# Designing an antibody Fv against a HipA subdomain protein

The target is a bacterial HipA N-terminal subdomain 1 domain-containing protein.

Target sequence: MRIGNKLEVIYKGNIKAGELWVDDDGYHFEYDDAFIEDVTTRPISVNMSKTQKSYHSKELFHYFKSILSEGENREQICKALSIDPSDDWSLLALTCQYDTIGAITVKNIEHGTV

Starting Fv, with its heavy and light chains each numbered sequentially: VH: EVQLLESGGGLVRPGGSLRLSCAASEFTFVLYAMVWVRQAPGKGLEWVSAINAYNLKTYYADSVKSRFTISRDNSKNTLYLQMNSLRAEDTAVYYCARQKGLGSTALDLWGRGTLVTVSS VL: QSVLTQPPSVSAAPGQKVAVSCSGSSSNIGDGTVSWYQQLPGTAPKLLIYDNNKRASGIPDRFSGSKSGTSATLGITGLQTGDEADYYCGTWDFDINEQVFGGGTRLTVL

Modelled complex:
Amino acid sequence: MRIGNKLEVIYKGNIKAGELWVDDDGYHFEYDDAFIEDVTTRPISVNMSKTQKSYHSKELFHYFKSILSEGENREQICKALSIDPSDDWSLLALTCQYDTIGAITVKNIEHGTV
Amino acid sequence: EVQLLESGGGLVRPGGSLRLSCAASEFTFVLYAMVWVRQAPGKGLEWVSAINAYNLKTYYADSVKSRFTISRDNSKNTLYLQMNSLRAEDTAVYYCARQKGLGSTALDLWGRGTLVTVSS
Amino acid sequence: QSVLTQPPSVSAAPGQKVAVSCSGSSSNIGDGTVSWYQQLPGTAPKLLIYDNNKRASGIPDRFSGSKSGTSATLGITGLQTGDEADYYCGTWDFDINEQVFGGGTRLTVL
Repeated sequence: MRIGNKLEVIYKGNIKAGELWVDDDGYHFEYDDAFIEDVTTRPISVNMSKTQKSYHSKELFHYFKSILSEGENREQICKALSIDPSDDWSLLALTCQYDTIGAITVKNIEHGTV
Repeated sequence: EVQLLESGGGLVRPGGSLRLSCAASEFTFVLYAMVWVRQAPGKGLEWVSAINAYNLKTYYADSVKSRFTISRDNSKNTLYLQMNSLRAEDTAVYYCARQKGLGSTALDLWGRGTLVTVSS
Repeated sequence: QSVLTQPPSVSAAPGQKVAVSCSGSSSNIGDGTVSWYQQLPGTAPKLLIYDNNKRASGIPDRFSGSKSGTSATLGITGLQTGDEADYYCGTWDFDINEQVFGGGTRLTVL
């Protein structure tokens, strides 16, 4: 599977919450308009309130770092996926699509060349 | 063929303990969330516990919380359920199951189950 | 009582069709995706349908699923005597953070 620079963030298994991406300027997150306007949905993190649509950071946002595997488990997973254990983005993109327990998940979007 | 095989069931008195094991084969165990589901004789399915693949977060049904502990050993491709302070209502066939993943909580692979009987 | 409600039994003749209903709430069927399981007598459950309407590998197309609001339906056409089993719906409940199942429906093929 090709690892793109953009991931779809999913709320409760089927609702698009927003998009997370990386470029030369760092990491970006943007809430989907329908999600931010829906009073019944909670923010993806207490630190990423729905009162702000767009977020930018030079480092991967804490919530997404916190759901990544660590230690020996991380090394076993990275070996199984043939990725560098220090590569947080590839780990997030390839592994979080298999995690289905919890309210927030991540979907890898393969973007074709235009 | 992909398989899940439970073991460790048996007869135990109330207040006793058992440890269930589930051996996985023919798939990459470390990538999948794993689940225990039980079924009392003549009754329906009851979800018991789950463990996430990546951050190892654990979840428990209220009926077993604090008494049961789910764990996994990825080097042995094995899922465990430590059951303490067993009660008569814990009597059931215990199934090991794999979550499908990719946004789905469906259980796409099941073991044959192991019987736990809690009786004086 | 099970969190999801299913009729205790349904029956139909060979070759006919049957529907099995599953009722829940906004926190489970409403927000989540529904799966269906077949349990033949004396065996472990087997996944039939996932993500509301997708058939698991090896499941014939006479099995179908659908979801509307907080309810889901398993459809079985061309009934065979080998379809006699217990059928369970399941989904994740986002309020209690547990997988929840229906109480099961016994299908009899007469």

All structures, and all verdicts on whether a change helps, harms or leaves binding alone, are computed rather than measured.

## Step 1: heavy G103S

What happens when heavy Gly103, in CDR-H3, becomes a small, polar serine?

Prediction: The design is less likely to bind, by the model. Neither it nor the starting design can be placed reliably on the target, so contacts cannot explain the difference. The starting design remains the running best.

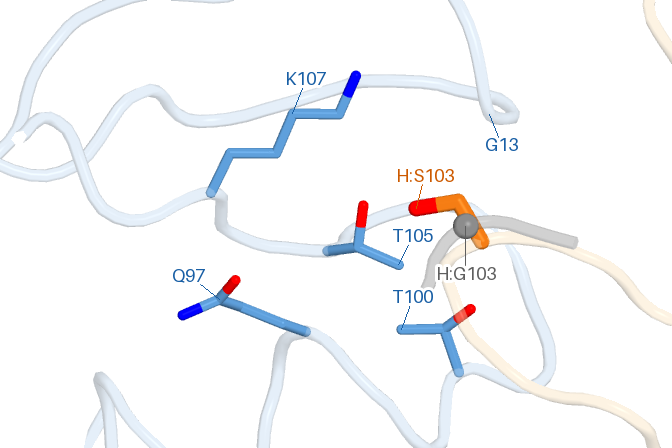
Heavy G103S, with the old residue in gray, the new one in orange, and target Gly13, Gln97, Thr100, Thr105 and Lys107 in blue. These views use one predicted model apiece and draw its polar contacts as dashes; a bond that most other predictions lack is treated as absent in the text.

## Step 2: heavy G101F

How does CDR-H3 respond to an aromatic ring in place of heavy Gly101?

Prediction: The variant is a poorer predicted binder and is dropped. Phenylalanine may crowd or stiffen the loop, but there is still no dependable complex in which to check.

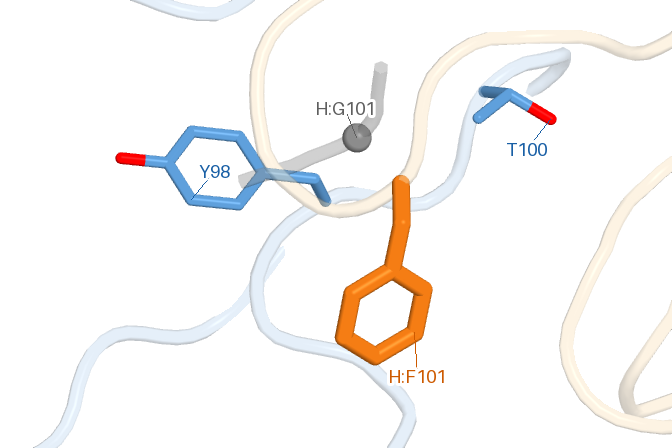
Heavy G101F with target Tyr98 and Thr100.

## Step 3: light F94Y

What does adding a hydroxyl to light Phe94, in CDR-L3, do?

Prediction: The modelled interface improves. The Fv now takes up a defined position, with light Tyr94 resting against target Lys12 and Ala103. Tyrosine keeps the ring and adds a hydrogen-bonding tip, which plausibly suits these target loops and their polar backbone groups. This design becomes the running best.

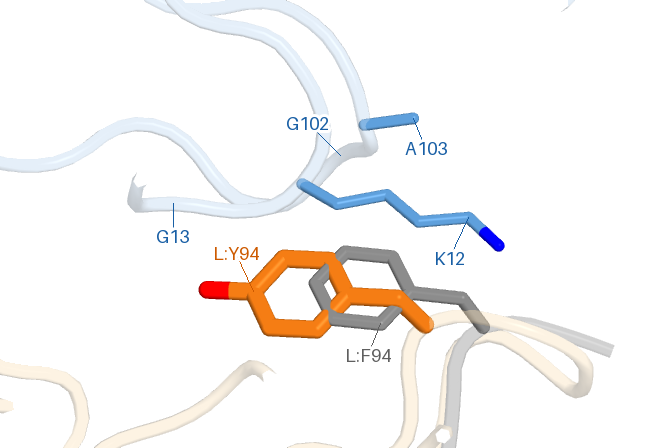
Light F94Y with target Lys12, Gly13, Gly102 and Ala103.

## Step 4: heavy Q99Y

How does tyrosine compare with glutamine at heavy position 99, in CDR-H3?

Prediction: Predicted affinity decreases. Heavy Gln99 only grazes target Asp99 and Ile101, and with tyrosine the Fv's placement becomes uncertain. The ring may be hard to accommodate among the neighboring residues of this design, and the change is set aside.

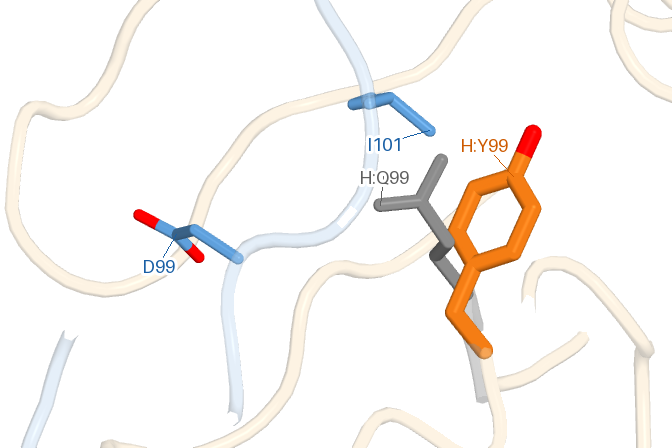
Heavy Q99Y with target Asp99 and Ile101.

## Step 5: heavy T28Y and G103K

What comes of pairing a tyrosine in CDR-H1 with a lysine in CDR-H3?

Prediction: The modelled interaction gets much weaker, and neither change is kept. Heavy Thr28 and Gly103 make only faint contact with target Ala80 and Gln97, respectively, yet the variant has no clear binding position. Added bulk or charge could be responsible, but the two changes cannot be separated.

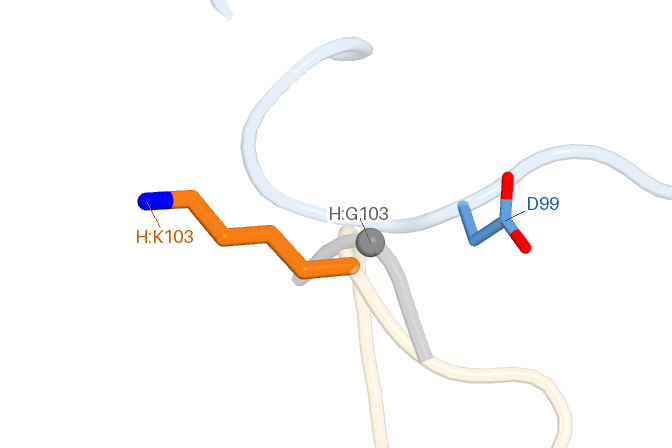
Heavy G103K, overlaid on the earlier design's pose, with target Asp99.

## Step 6: heavy S104N and light G30S

Do two modest polar changes, in CDR-H3 and CDR-L1, make a difference?

Prediction: The modelled interface deteriorates, so the running best stands. Neither original residue touches the target consistently, and contacts do not explain why the variant's placement becomes unreliable. An effect on loop shape is possible.

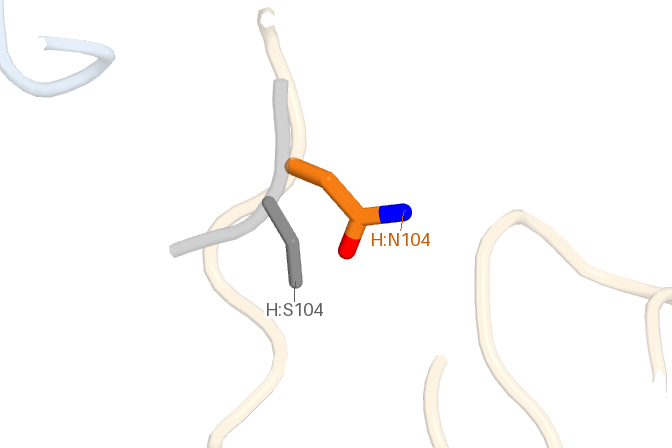
Heavy S104N, with no target residue near enough to draw.

## Step 7: light Y94D

What if light Tyr94 gives way to a negatively charged aspartate?

Prediction: Predicted affinity decreases sharply. The ring that lies against target Lys12 and Ala103 is gone, and no well-defined complex forms. An acid near a lysine can look attractive, but this patch seems to need the reach and broad surface of tyrosine, which stays.

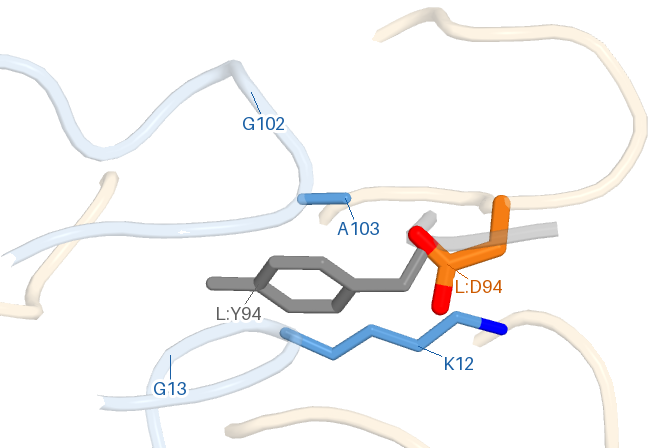
Light Y94D with target Lys12, Gly13, Gly102 and Ala103.

## Step 8: heavy N55S, light G30Y and light Y94F

How does the Fv fare with serine in CDR-H2, tyrosine in CDR-L1 and phenylalanine back in CDR-L3?

Prediction: It is a poorer predicted binder and is discarded. In the running best, heavy Asn55 brushes target Ile67 and light Gly30 has no regular partner, while the variant's contacts are unresolved. Losing the light Tyr94 hydroxyl probably contributes, since step 3 isolates that difference.

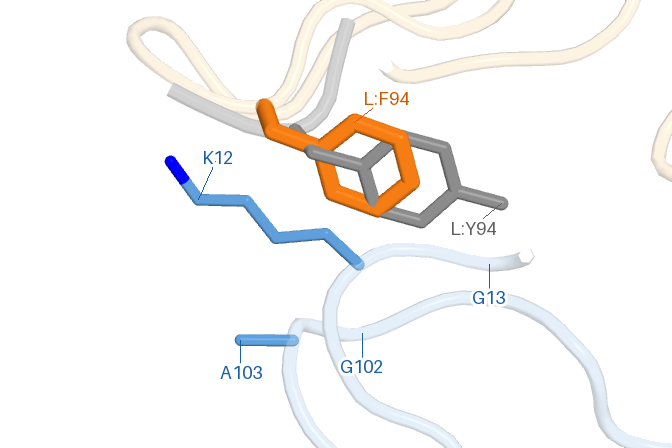
Light Y94F with target Lys12, Gly13, Gly102 and Ala103.

## Step 9: heavy G101D

What is the effect of an acidic side chain at heavy position 101, in CDR-H3?

Prediction: By the model, the design is far less likely to bind. Heavy Gly101 skims target Gln97, Tyr98 and Asp99, whereas the variant finds no settled position. Repulsion from target Asp99 may play a part, but phenylalanine also does poorly here, suggesting a need for glycine's small size or flexibility. Glycine is retained.

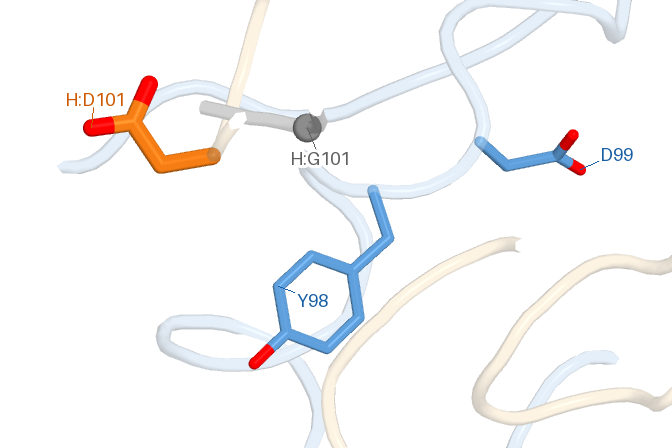
Heavy G101D with target Tyr98 and Asp99.

## Step 10: heavy L31G

What follows from removing the side chain of heavy Leu31, in CDR-H1?

Prediction: The modelled interface deteriorates severely. The leucine nestles against target Leu81 and Tyr98, and without it the complex is poorly defined. Glycine presumably leaves this hydrophobic helical surface uncovered and may loosen the loop. The running best keeps leucine.

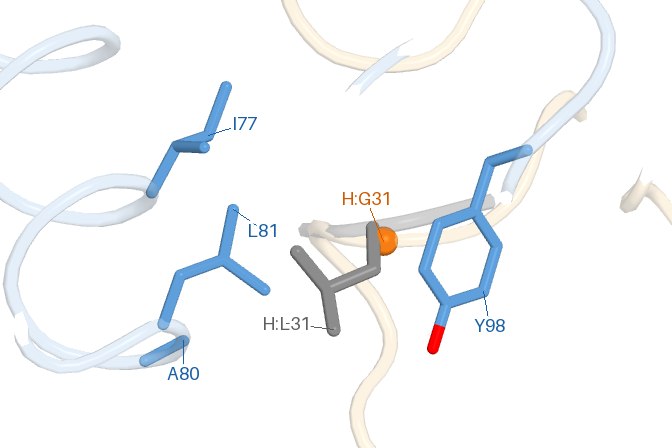
Heavy L31G, overlaid on the earlier design's pose, with target Ile77, Ala80, Leu81 and Tyr98.

## Step 11: heavy L56E and L102Y

What if leucines in CDR-H2 and CDR-H3 become glutamate and tyrosine?

Prediction: The result is a much poorer predicted binder, and both leucines stay. Heavy Leu56 leans on target Asn73, while heavy Leu102 lies against target Gln97, their backbones joined by a hydrogen bond. The variant cannot be placed with confidence. Either the new charge or the larger ring could disturb these contacts.

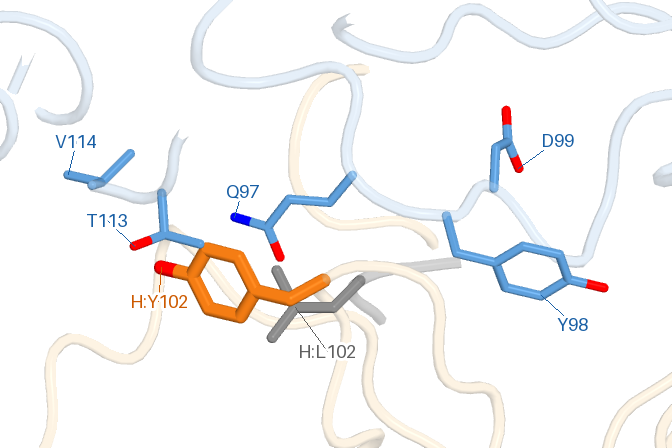
Heavy L102Y with target Gln97, Tyr98, Asp99, Thr113 and Val114.

## Step 12: heavy V30Y, heavy Y59W and light G30E

How do larger aromatic residues in CDR-H1 and CDR-H2 combine with an acid in CDR-L1?

Prediction: Predicted affinity is about the same, and the running best is unchanged. Heavy Tyr30 keeps valine's contact with target Ile77 and extends to Ala80 and Leu81, but heavy Leu31 loses touch with that target leucine. Heavy Trp59 still meets target Ile101, without tyrosine's hydrogen bond to its backbone. Light Glu30 finds no lasting partner.

Elsewhere, heavy Gln99 gains a hydrogen bond to target Thr100, and light Tyr94 reaches target Gly102. Gains and losses appear to cancel.

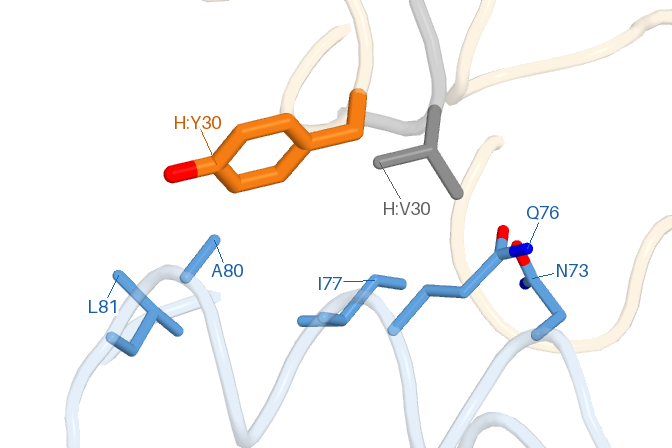
Heavy V30Y with target Asn73, Gln76, Ile77, Ala80 and Leu81.

## Step 13: heavy A33Y

What does tyrosine do in place of heavy Ala33, in CDR-H1?

Prediction: The modelled interaction gets far weaker. Alanine's methyl group already sits against target Ile101, so there is probably no room for a ring. The variant lacks a reliable binding position and is dropped.

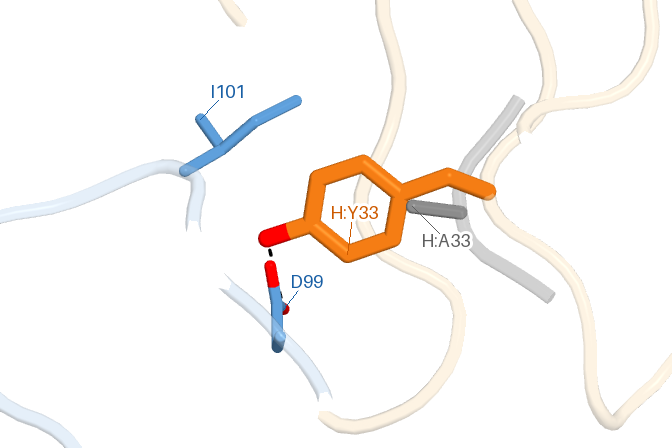
Heavy A33Y with target Asp99 and Ile101.

## Step 14: heavy V30S, G103Q and S104Y

What results from a serine in CDR-H1 together with two larger residues in CDR-H3?

Prediction: There is a large decrease in predicted affinity, and none of the changes is kept. Beforehand, heavy Val30 rests on target Ile77, heavy Gly103 grazes target Gln97, and heavy Ser104 has no consistent contact. Afterward, the arrangement is uncertain. No single change can be blamed, although every variant that replaces heavy Gly103 fares worse.

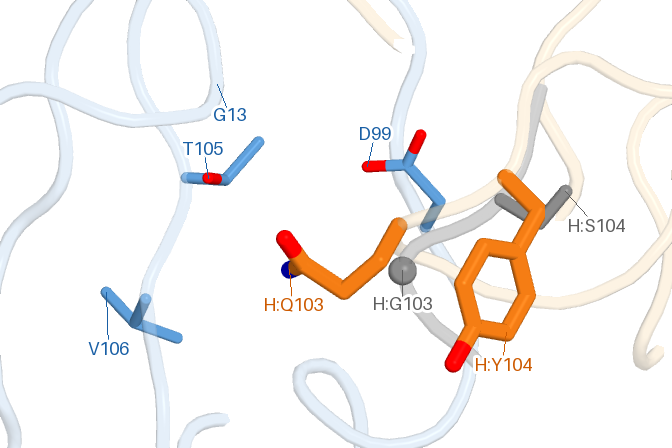
Heavy G103Q and S104Y, overlaid on the earlier design's pose, with target Gly13, Asp99, Thr105 and Val106.

## Step 15: heavy Y54A, N55M and K100R

What happens with alanine and methionine in CDR-H2, plus arginine in CDR-H3?

Prediction: The modelled interaction gets much stronger, making this the running best. Heavy Ala54 gives up the ring's contacts with target Ile77, Thr95 and Tyr98, but its backbone still hydrogen-bonds to target Asn73. Heavy Met55 sits more fully against target Ile67 than asparagine does. Heavy Arg100 just reaches target Tyr98, whereas lysine has no regular partner.

Meanwhile, heavy Val30 gains contact with target Ala80 and Leu81, and heavy Leu31 with target Thr95. Removing the ring may let CDR-H1 settle against the helices, though no variant isolates that change.

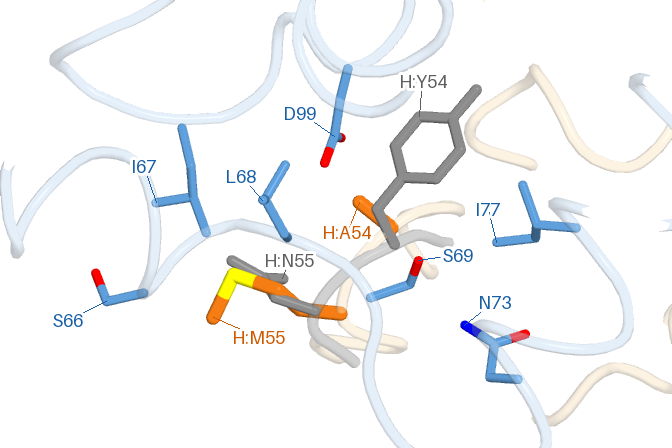
Heavy Y54A and N55M with target Ser66, Ile67, Leu68, Ser69, Asn73, Ile77 and Asp99.

## Step 16: light G30K

Does a positive charge at light position 30, in CDR-L1, matter?

Prediction: The design is about as likely to bind, by the model, and the change is not carried forward. Glycine and lysine both make only glancing contact with target Asn14, as expected at the rim of an interface. Heavy Val30 loses contact with target Ala80 and Leu81 at no evident cost.

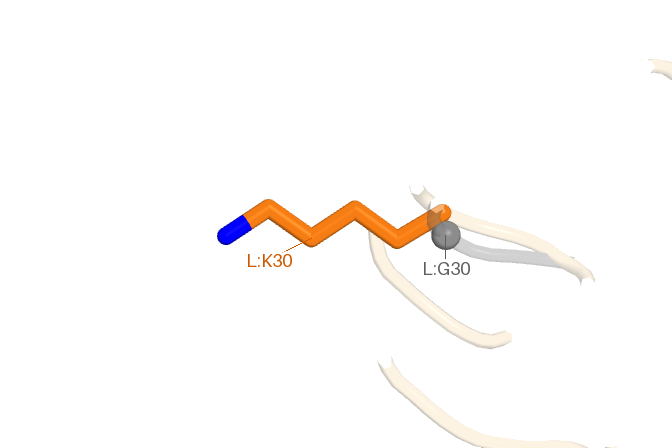
Light G30K, with no target residue near enough to draw.

## Step 17: heavy M55N and Q99Y

What if asparagine returns to CDR-H2 while tyrosine enters CDR-H3?

Prediction: Predicted affinity increases, and both changes join the running best. Heavy Asn55 maintains the contact with target Ile67 and adds a backbone hydrogen bond to target Asp99. Heavy Tyr99 lies against target Ile101 as glutamine does, but gives up a hydrogen bond to target Thr100. Heavy Asn52 now also presses on that isoleucine, and both heavy Asn52 and Tyr59 gain hydrogen bonds to its backbone.

Heavy Q99Y alone is unfavorable in step 4, where heavy Asn55 is also present. Its effect therefore seems to depend on heavy Ala54, Arg100 or both.

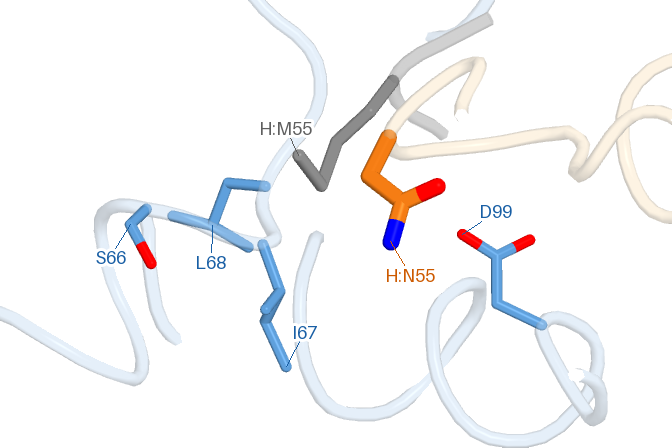
Heavy M55N with target Ser66, Ile67, Leu68 and Asp99.

## The overall best design

The design from step 17 is the best overall and a far better predicted binder than the start. It carries light F94Y and heavy Y54A, Q99Y and K100R.

Final sequence: VH: EVQLLESGGGLVRPGGSLRLSCAASEFTFVLYAMVWVRQAPGKGLEWVSAINAANLKTYYADSVKSRFTISRDNSKNTLYLQMNSLRAEDTAVYYCARYRGLGSTALDLWGRGTLVTVSS VL: QSVLTQPPSVSAAPGQKVAVSCSGSSSNIGDGTVSWYQQLPGTAPKLLIYDNNKRASGIPDRFSGSKSGTSATLGITGLQTGDEADYYCGTWDYDINEQVFGGGTRLTVL

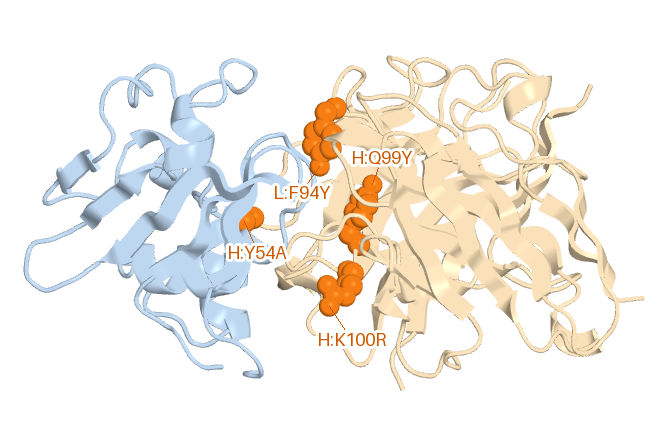
The whole final complex, with the target in pale blue, the binder in pale orange, and side chains that differ from the start as orange spheres.

## What this target wants from a binder

The predictions favor a binder that surrounds the target stretch from Gln97 to Ile101. Heavy Tyr59, heavy Tyr99 and light Trp92 set aromatic rings against target Ile101, while the polar tips of heavy Asn52 and Tyr59 bond to its backbone. The binder's own backbone supplies further hydrogen bonds: heavy Ala53 and Ala54 to target Asn73 and Asp99, heavy Asn55 to target Asp99, heavy Leu102 to target Gln97, and heavy Ser104 to target Thr100.

On the helices, the model favors hydrophobic side chains, with heavy Val30 on target Ala80 and heavy Leu31 on target Leu81, Thr95 and Tyr98. At light position 94 it prefers tyrosine, which covers target Lys12 and Ala103 and hydrogen-bonds to the backbone of target Lys12 and Gly13. Light Asp31 adds a salt bridge to the same lysine.

The predictions argue against replacing heavy Gly101 or Gly103, putting a ring at heavy Ala33, or stripping down heavy Leu31 or light Tyr94. Light position 30 offers no apparent gain. They favor tyrosine at heavy position 99 only in the design that also has heavy Ala54 and Arg100, so added bulk is best judged together with its neighbors.